Shaping an antibody against a Lentilactobacillus MerR-type protein

The starting design is an antibody Fv modelled against an HTH merR-type domain-containing protein from Lentilactobacillus. Its heavy chain lies on a largely hydrophobic helical surface, while its light chain reaches toward the target's amino-terminal end. All structures and binding effects here come from computation, not measurement.

Target sequence: MKLTLNETAARFNVTPAVIDDYIKNGLVPSRTDATAVADFDETDMYWMDMVHCFIENGSSIDDVKQLIKHCNI

Starting design: VH: QVQLVQSGAEVKKPGASVKVSCKASGYTSNILSIVWVRQAPGQGLEWMGDLFPVLGKAFYSENFKGRVTMTRDTSTSTVYMELSSLRSEDTAVYYCARRDPKNPWLEHWGQGTLVTVSS VL: DIQMTQSPSSLSASVGDRVTITCQASQDIFYSLSWYQQKPGKAPKLLIYYTDNLEDGVPSRFSGSGSGQDYTLTISSLQPEDFATYYCLQSLLMRWTFGQGTKLEIK

Co-folded model of the target and the binder:
Amino acid sequence: MKLTLNETAARFNVTPAVIDDYIKNGLVPSRTDATAVADFDETDMYWMDMVHCFIENGSSIDDVKQLIKHCNI
Amino acid sequence: QVQLVQSGAEVKKPGASVKVSCKASGYTSNILSIVWVRQAPGQGLEWMGDLFPVLGKAFYSENFKGRVTMTRDTSTSTVYMELSSLRSEDTAVYYCARRDPKNPWLEHWGQGTLVTVSS
Amino acid sequence: DIQMTQSPSSLSASVGDRVTITCQASQDIFYSLSWYQQKPGKAPKLLIYYTDNLEDGVPSRFSGSGSGQDYTLTISSLQPEDFATYYCLQSLLMRWTFGQGTKLEIK
Repeated sequence: MKLTLNETAARFNVTPAVIDDYIKNGLVPSRTDATAVADFDETDMYWMDMVHCFIENGSSIDDVKQLIKHCNI
Repeated sequence: QVQLVQSGAEVKKPGASVKVSCKASGYTSNILSIVWVRQAPGQGLEWMGDLFPVLGKAFYSENFKGRVTMTRDTSTSTVYMELSSLRSEDTAVYYCARRDPKNPWLEHWGQGTLVTVSS
Repeated sequence: DIQMTQSPSSLSASVGDRVTITCQASQDIFYSLSWYQQKPGKAPKLLIYYTDNLEDGVPSRFSGSGSGQDYTLTISSLQPEDFATYYCLQSLLMRWTFGQGTKLEIK
């Protein structure tokens, strides 16, 4: 199952621009194309759930990048 | 392969605290988070929280109203769940489970720790 | 928080039967639902993740479906080892909720 950008934004109760910003800042490691906003799969949703929750609870972008670096490369 | 080994059973009085450990052994470099779930006798599963050891940050269930604290010791690959102000309804088996970066669902569980709260 | 209502709470069935178990969420959970099997004295075992993805090593007689608020676990032909308690879990925004469980018993 895949979600569109609008469905993804609805899932997080944010605008599509916020989702774009997550991707452009490299916070969604399963995505490599910051300019293309295609449908989102379960791996994308998994990371965006965590990223969104960390950001909303006051974590810095650098903190989230540290977590991604530990897990993904 | 990774194993999660939890500390042994505990008997506590109301008002006390309990601290349950969950030690990861084997290849542990890719643990994203450790989730804690409990199960009262004859009851269902209840999520308690999710600790991310890399950041030392945890997300807690509102149902515990600040009675739960999750911490880490990176030198021993061990995480802890401490539940304070114990009540008889806190009698349960407490499980830890791990989430991995590429397989985030709860596929690896500890053996469980029985905590009995009785006067 | 999101409430999960699992039905039925218990079920008697025979080997070879087709069994369905449902979970209803209090709001749209956008496919963020998994299914677990638990046998007495054991930790839960993951069966299905993200609505319909079969975990490695889980028999193909298990399948999941659903969308929005309504999700279903199906066992197409019940085997003796399938008698256990089943739980759904919603995981939207890391605010996790289990269903109450369905105890599947031998008839």

Numbering runs sequentially along each chain. Each variant is compared with the parent sequence, the best design so far.

Heavy-chain Phe52 rests on the target's Met50, Phe54 and Leu67, while heavy-chain Glu107 has no steady contact. Could changing Phe52 to Tyr and Glu107 to Phe tighten the hold? Yes, a tighter hold is predicted, and both changes carry forward. Tyr52 keeps Met50 and Phe54, Phe107 makes no lasting contact, and heavy-chain Arg99 gains a hydrogen bond to the target's Tyr46. Keeping a ring at 52 plausibly suits this hydrophobic patch, but neither change can be credited alone.

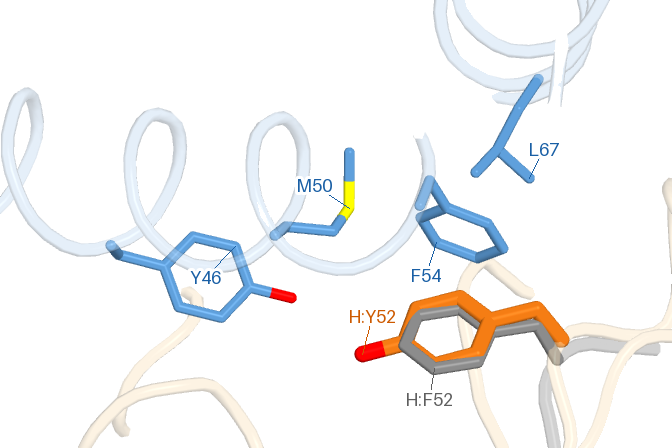
Heavy-chain Phe52 to Tyr near the target's Tyr46, Met50, Phe54 and Leu67, with the old side chain gray, the new one orange and target residues blue. These views use one predicted model apiece and draw its polar contacts as dashes; some don't hold up in repeat predictions, and the text doesn't count them.

Heavy-chain Leu32 touches the target's Tyr46, Trp47, Met50, Leu67 and Cys71, and heavy-chain Leu55 meets its Phe54, Asp63 and Leu67. How does a variant with Leu32 to Phe and Leu55 to Ile fare? It is predicted to fare worse. Phe32 trades the target's Tyr46 for Ile73, and Ile55 loses Asp63. All these side chains are hydrophobic, so shape probably matters.

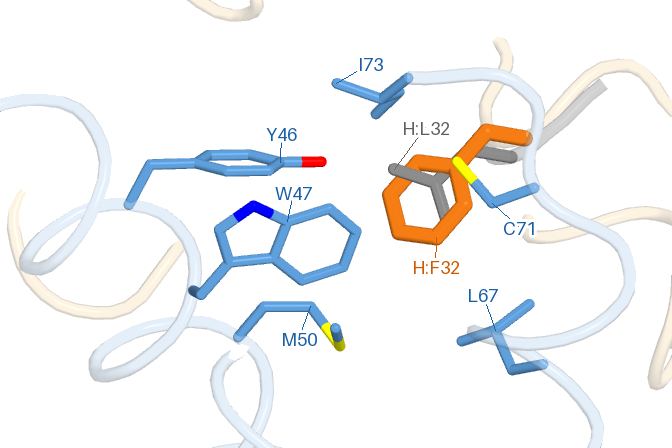
Heavy-chain Leu32 to Phe among the target's Tyr46, Trp47, Met50, Leu67, Cys71 and Ile73.

Heavy-chain Tyr52 sits on the target's Met50 and Phe54, and light-chain Ile29 grazes its Arg11. Is a variant with Tyr52 to Arg and Ile29 to Val the better binder? No, it is predicted far worse, and the model cannot place it reliably. A charge pushed into a hydrophobic patch is a plausible cause.

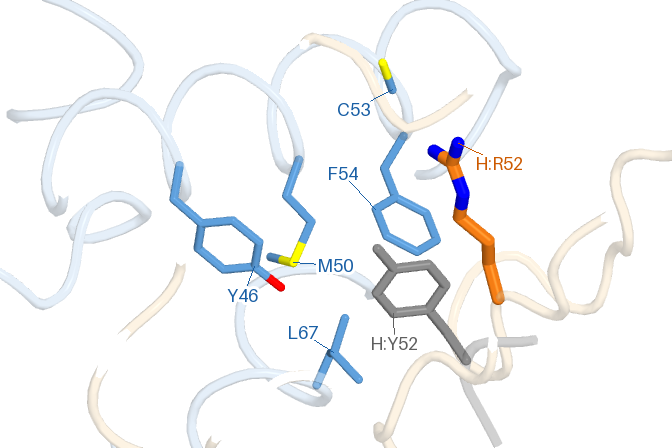
Heavy-chain Tyr52 to Arg, laid onto the parent's pose, near the target's Met50, Phe54 and Leu67.

Light-chain Tyr31 covers the target's Met1 and Leu3, and light-chain Asp52 also touches Met1. Could Tyr31 to Arg with Asp52 to Gly strengthen the grip? No, the predicted hold is looser. Arg31 keeps only Met1, which Gly52 hardly reaches. Thinner cover of these nonpolar residues may outweigh the hydrogen bonds gained nearby.

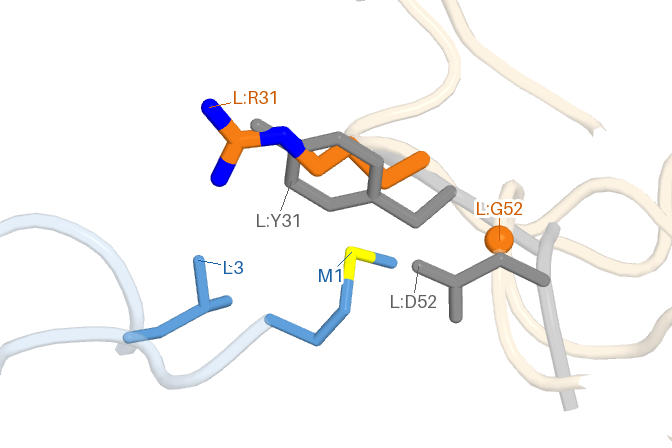
Light-chain Tyr31 to Arg and Asp52 to Gly beside the target's Met1 and Leu3.

Heavy-chain Leu32 spans the patch from the target's Tyr46 to Cys71, and light-chain Tyr50 meets its Met1, Glu42 and Met45. How does Leu32 to Val with Tyr50 to Leu compare? It fares worse in the prediction. Val32 retains only Cys71, and Leu50 loses Met1. Both smaller side chains seem to lack the reach.

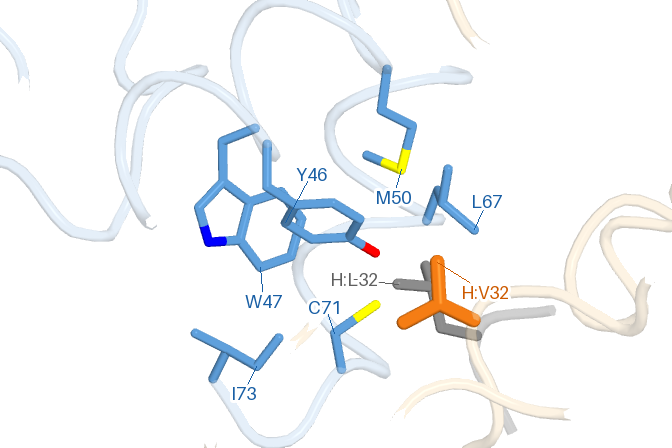
Heavy-chain Leu32 to Val among the target's Tyr46, Trp47, Met50, Leu67, Cys71 and Ile73.

Take heavy-chain Tyr52, on the target's Met50 and Phe54, and light-chain Tyr50, on its Met1, Glu42 and Met45. Does Tyr52 to Leu with Tyr50 to Trp make a better binder? No, it is predicted comparable, and the parent sequence stays. Leu52 gives up Met50, while Trp50 adds the target's Leu3 and Arg11 and a hydrogen bond to the Met1 backbone. A loss and a gain may be cancelling.

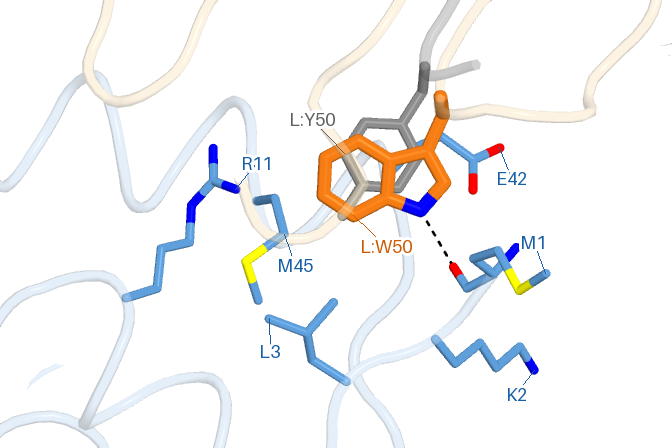
Light-chain Tyr50 to Trp near the target's Met1, Leu3, Arg11, Glu42 and Met45.

Light-chain Phe30 leans on the target's Arg11 and hydrogen-bonds to it through its own backbone; light-chain Met94 touches the target's Tyr46, Asp49, Met50 and Cys53. Could Phe30 to Asp with Met94 to Gly tighten the hold? Yes, it is predicted tighter, and both changes are kept. Asp30 preserves the backbone bond, Gly94 only brushes the target, and light-chain Leu93 shifts from the target's Asp49 to His52. The contacts alone do not explain the gain, though an acid suits a nearby arginine and glycine may let the loop settle.

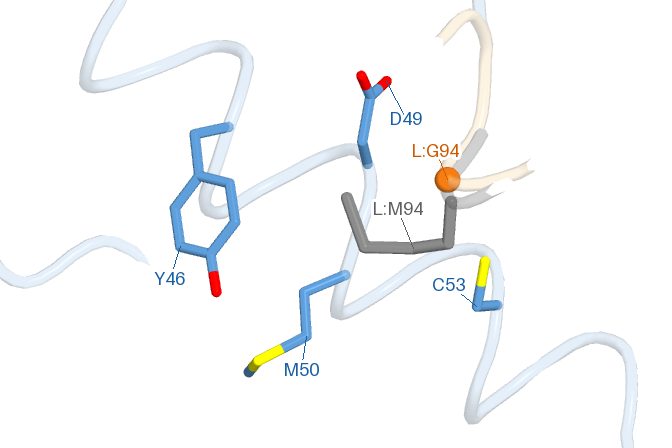
Light-chain Met94 to Gly beside the target's Tyr46, Asp49, Met50 and Cys53.

Heavy-chain Phe59 lies against the target's Cys53, Phe54 and Asn57, and light-chain Ser32 hydrogen-bonds to its Arg11. How do Phe59 to Met and Ser32 to Trp fare together? Far worse, the prediction says. Met59 scarcely reaches Cys53, and Trp32 exchanges the hydrogen bond for contact with the target's Met45, Tyr46 and Asp49. The added bulk apparently cannot make up for the lost ring and bond.

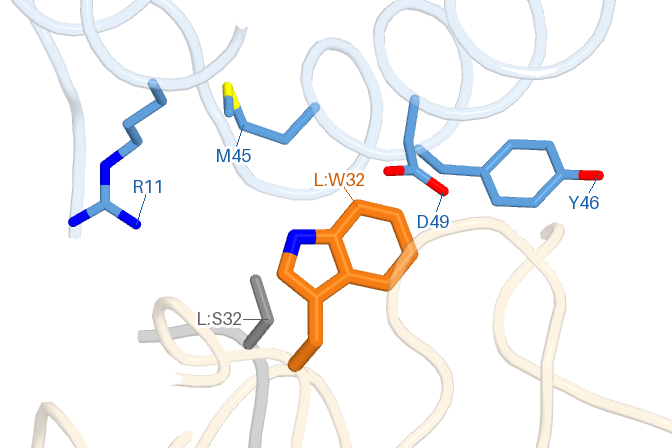
Light-chain Ser32 to Trp near the target's Arg11, Met45, Tyr46 and Asp49.

Heavy-chain Leu55 touches the target's Phe54, Asp63 and Leu67, while light-chain Ser32 has its bond to Arg11. Is Leu55 to Ile with Ser32 to Val an improvement? No, it is predicted worse. Ile55 again misses Asp63, and Val32 has no hydroxyl to offer Arg11. Either loss could be responsible.

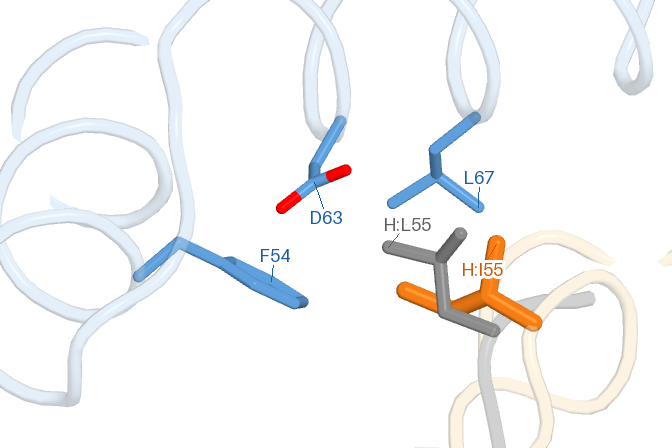
Heavy-chain Leu55 to Ile beside the target's Phe54, Asp63 and Leu67.

Heavy-chain Leu32 now reaches the target's Ile73 as well as Tyr46, Trp47, Met50, Leu67 and Cys71; light-chain Gly94 skims its Asp49 and Cys53. Could Leu32 to Ile with Gly94 to Pro give a firmer grip? No, a far looser one is predicted. Ile32 loses Tyr46 and Ile73. Pro94 touches Cys53, but light-chain Leu93 leaves the target's Phe12 and His52, suggesting that proline distorts the loop.

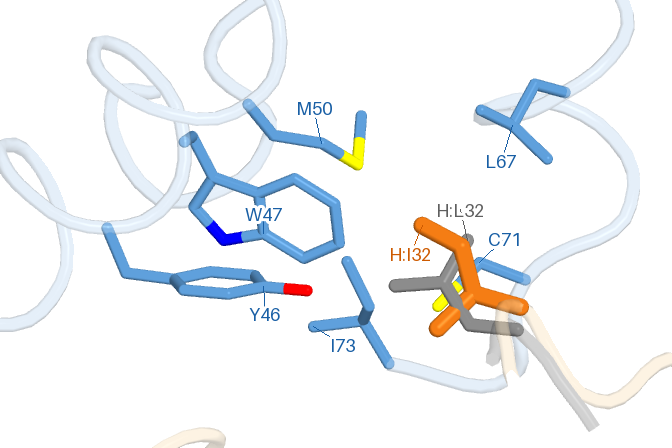
Heavy-chain Leu32 to Ile among the target's Tyr46, Trp47, Met50, Leu67, Cys71 and Ile73.

Heavy-chain Tyr52 at this point touches the target's Met50, Phe54 and Leu67, and light-chain Gly94 skims Asp49 and Cys53. How does Tyr52 to Leu with Gly94 to Ala compare? It is predicted to fare far worse. Leu52 keeps only Phe54, while Ala94 meets the target's Asp49, Met50 and Cys53. Leu52 appeared earlier in a comparable variant, so either alanine is costly here or light-chain Trp50 was compensating then.

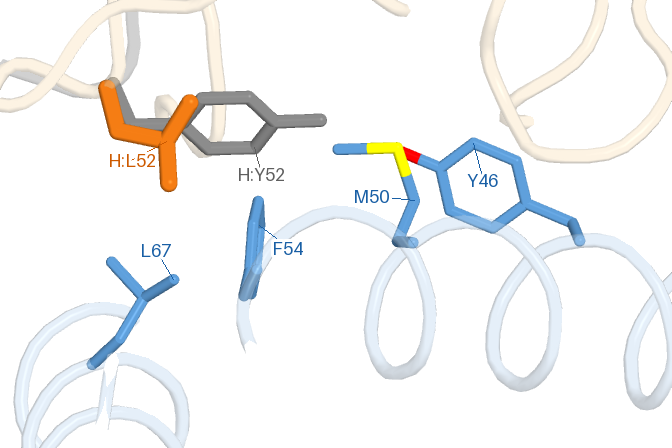
Heavy-chain Tyr52 to Leu near the target's Tyr46, Met50, Phe54 and Leu67.

Heavy-chain Trp105 rests on the target's Glu42 and Tyr46, and light-chain Leu92 grazes its Arg11 and Asp49. Does Trp105 to Tyr with Leu92 to Tyr make a better binder? Yes, it is predicted better and becomes the parent sequence. Tyr105 keeps both contacts and hydrogen-bonds to the Glu42 backbone, while Tyr92 lies against Arg11. That arginine also gains a salt bridge from light-chain Asp30 and a hydrogen bond from light-chain Tyr50. Rings bearing hydroxyls seem to suit this partly polar surface.

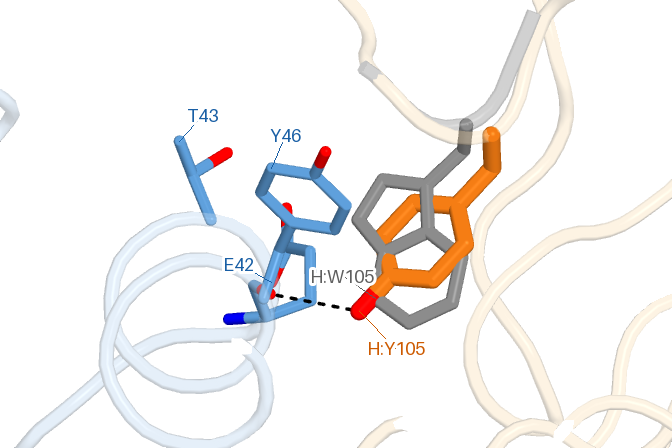
Heavy-chain Trp105 to Tyr beside the target's Glu42, Thr43 and Tyr46.

Light-chain Tyr31 touches the target's Met1, and light-chain Leu93 sits against its Phe12 and His52. Could Tyr31 to Thr with Leu93 to Arg tighten the hold? No, it is predicted to loosen. Thr31 hardly reaches Met1. Arg93 keeps its predecessor's contacts and adds hydrogen bonds with the target's Arg11 backbone and Asp49, so the cost may lie in the lost ring or in placing a charge beside Phe12.

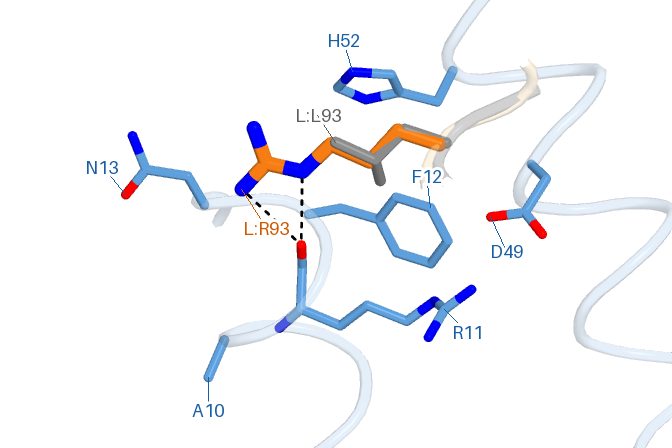
Light-chain Leu93 to Arg near the target's Arg11, Phe12, Asp49 and His52.

Light-chain Leu93 meets the target's Phe12 and His52, while neighbouring Gly94 skims its Asp49 and Cys53. How does Leu93 to Lys with Gly94 to Arg fare? Far worse, by prediction. Lys93 finds no stable partner, and Arg94 touches only Cys53. Two long, charged side chains probably disrupt this loop's fit.

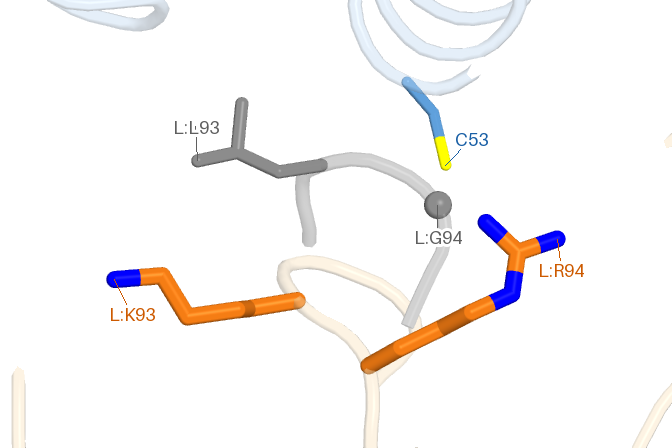
Light-chain Leu93 to Lys and Gly94 to Arg near the target's Cys53, with the old binder laid onto the new pose.

Heavy-chain Tyr52 covers the target's Met50, Phe54 and Leu67, and light-chain Leu93 its Phe12 and His52. Is Tyr52 to Met with Leu93 to Lys the better binder? No, it is predicted worse. Met52 retains only Phe54. With glycine next door, Lys93 keeps Phe12 and His52 and hydrogen-bonds with the target's Arg11 backbone and Asp49, which apparently does not offset the thinner hydrophobic contact.

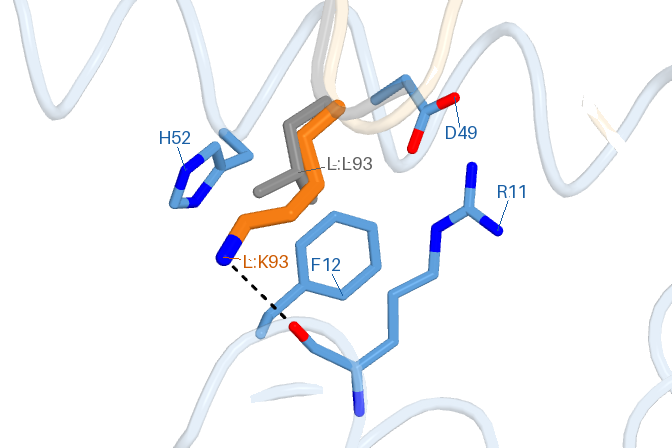
Light-chain Leu93 to Lys beside the target's Arg11, Phe12, Asp49 and His52.

Heavy-chain Phe59 spans the target's Cys53, Phe54 and Asn57, and light-chain Ser91 brushes its Asp49. Could Phe59 to Thr with Ser91 to Ala improve the grip? No, the predicted hold is far looser. Thr59 reaches only Cys53, while Ala91 sits much as serine did. The missing ring is the likelier cause.

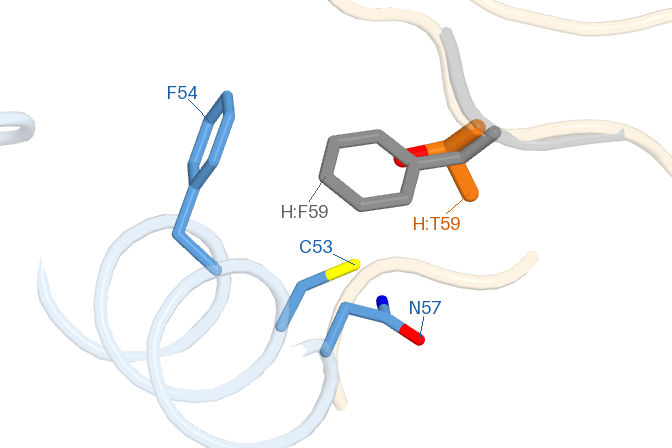
Heavy-chain Phe59 to Thr beside the target's Cys53, Phe54 and Asn57.

Consider heavy-chain Phe59, on the target's Cys53, Phe54 and Asn57, with light-chain Gly94, just reaching Asp49 and Cys53. How do Phe59 to Met and Gly94 to Tyr fare? They are predicted to fare far worse. Met59 loses Asn57, while Tyr94 hydrogen-bonds to the target's Tyr46 and touches Asp49, Met50 and Cys53. Extra contact at 94 again brings no evident reward, though the lost ring at 59 may share the blame.

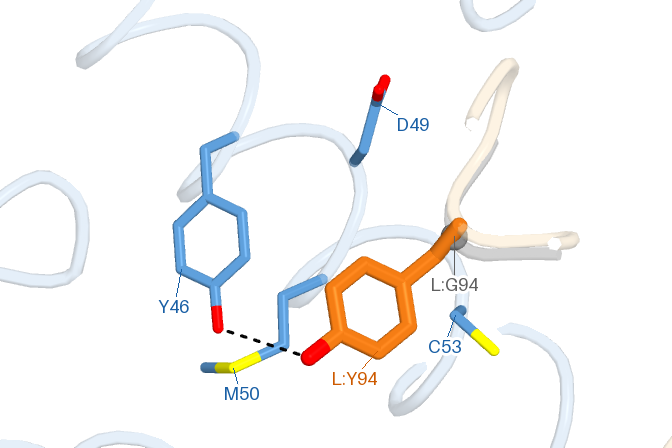
Light-chain Gly94 to Tyr near the target's Tyr46, Asp49, Met50 and Cys53.

The best design overall carries heavy-chain Tyr52, Tyr105 and Phe107 with light-chain Asp30, Tyr92 and Gly94. It is predicted to bind far better than the start, with a confidently modelled interface.

Final design: VH: QVQLVQSGAEVKKPGASVKVSCKASGYTSNILSIVWVRQAPGQGLEWMGDLYPVLGKAFYSENFKGRVTMTRDTSTSTVYMELSSLRSEDTAVYYCARRDPKNPYLFHWGQGTLVTVSS VL: DIQMTQSPSSLSASVGDRVTITCQASQDIDYSLSWYQQKPGKAPKLLIYYTDNLEDGVPSRFSGSGSGQDYTLTISSLQPEDFATYYCLQSYLGRWTFGQGTKLEIK

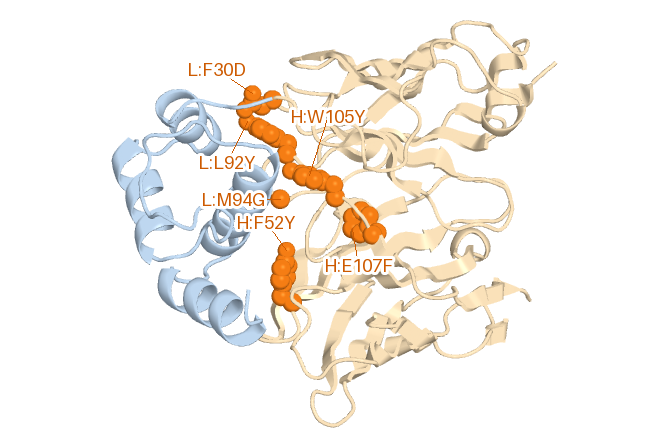
The whole final complex, with the target pale blue, the binder pale orange and side chains that differ from the start as orange spheres.

So what does this target want? Changes came in pairs, so each preference is an inference. On the hydrophobic face formed by the target's Tyr46, Met50, Cys53, Phe54 and Leu67, the predictions favor heavy-chain leucines at 32 and 55 and aromatic rings at 52 and 59. Near its Glu42 and Tyr46, they favor heavy-chain Tyr105 alongside Arg99.

The target's Arg11 appears best served by an acid at light-chain 30, a small hydroxyl at 32 and tyrosine at 92. Its Met1 suits aromatic rings at light-chain 31 and 50, and its Phe12 and His52 suit light-chain Leu93, with glycine next door at 94.

The predictions favor avoiding positive charge at heavy-chain 52 and light-chain 93, valine or isoleucine in place of the heavy-chain leucines, loss of the ring at heavy-chain 59, and any side chain at light-chain 94, even one that adds contacts.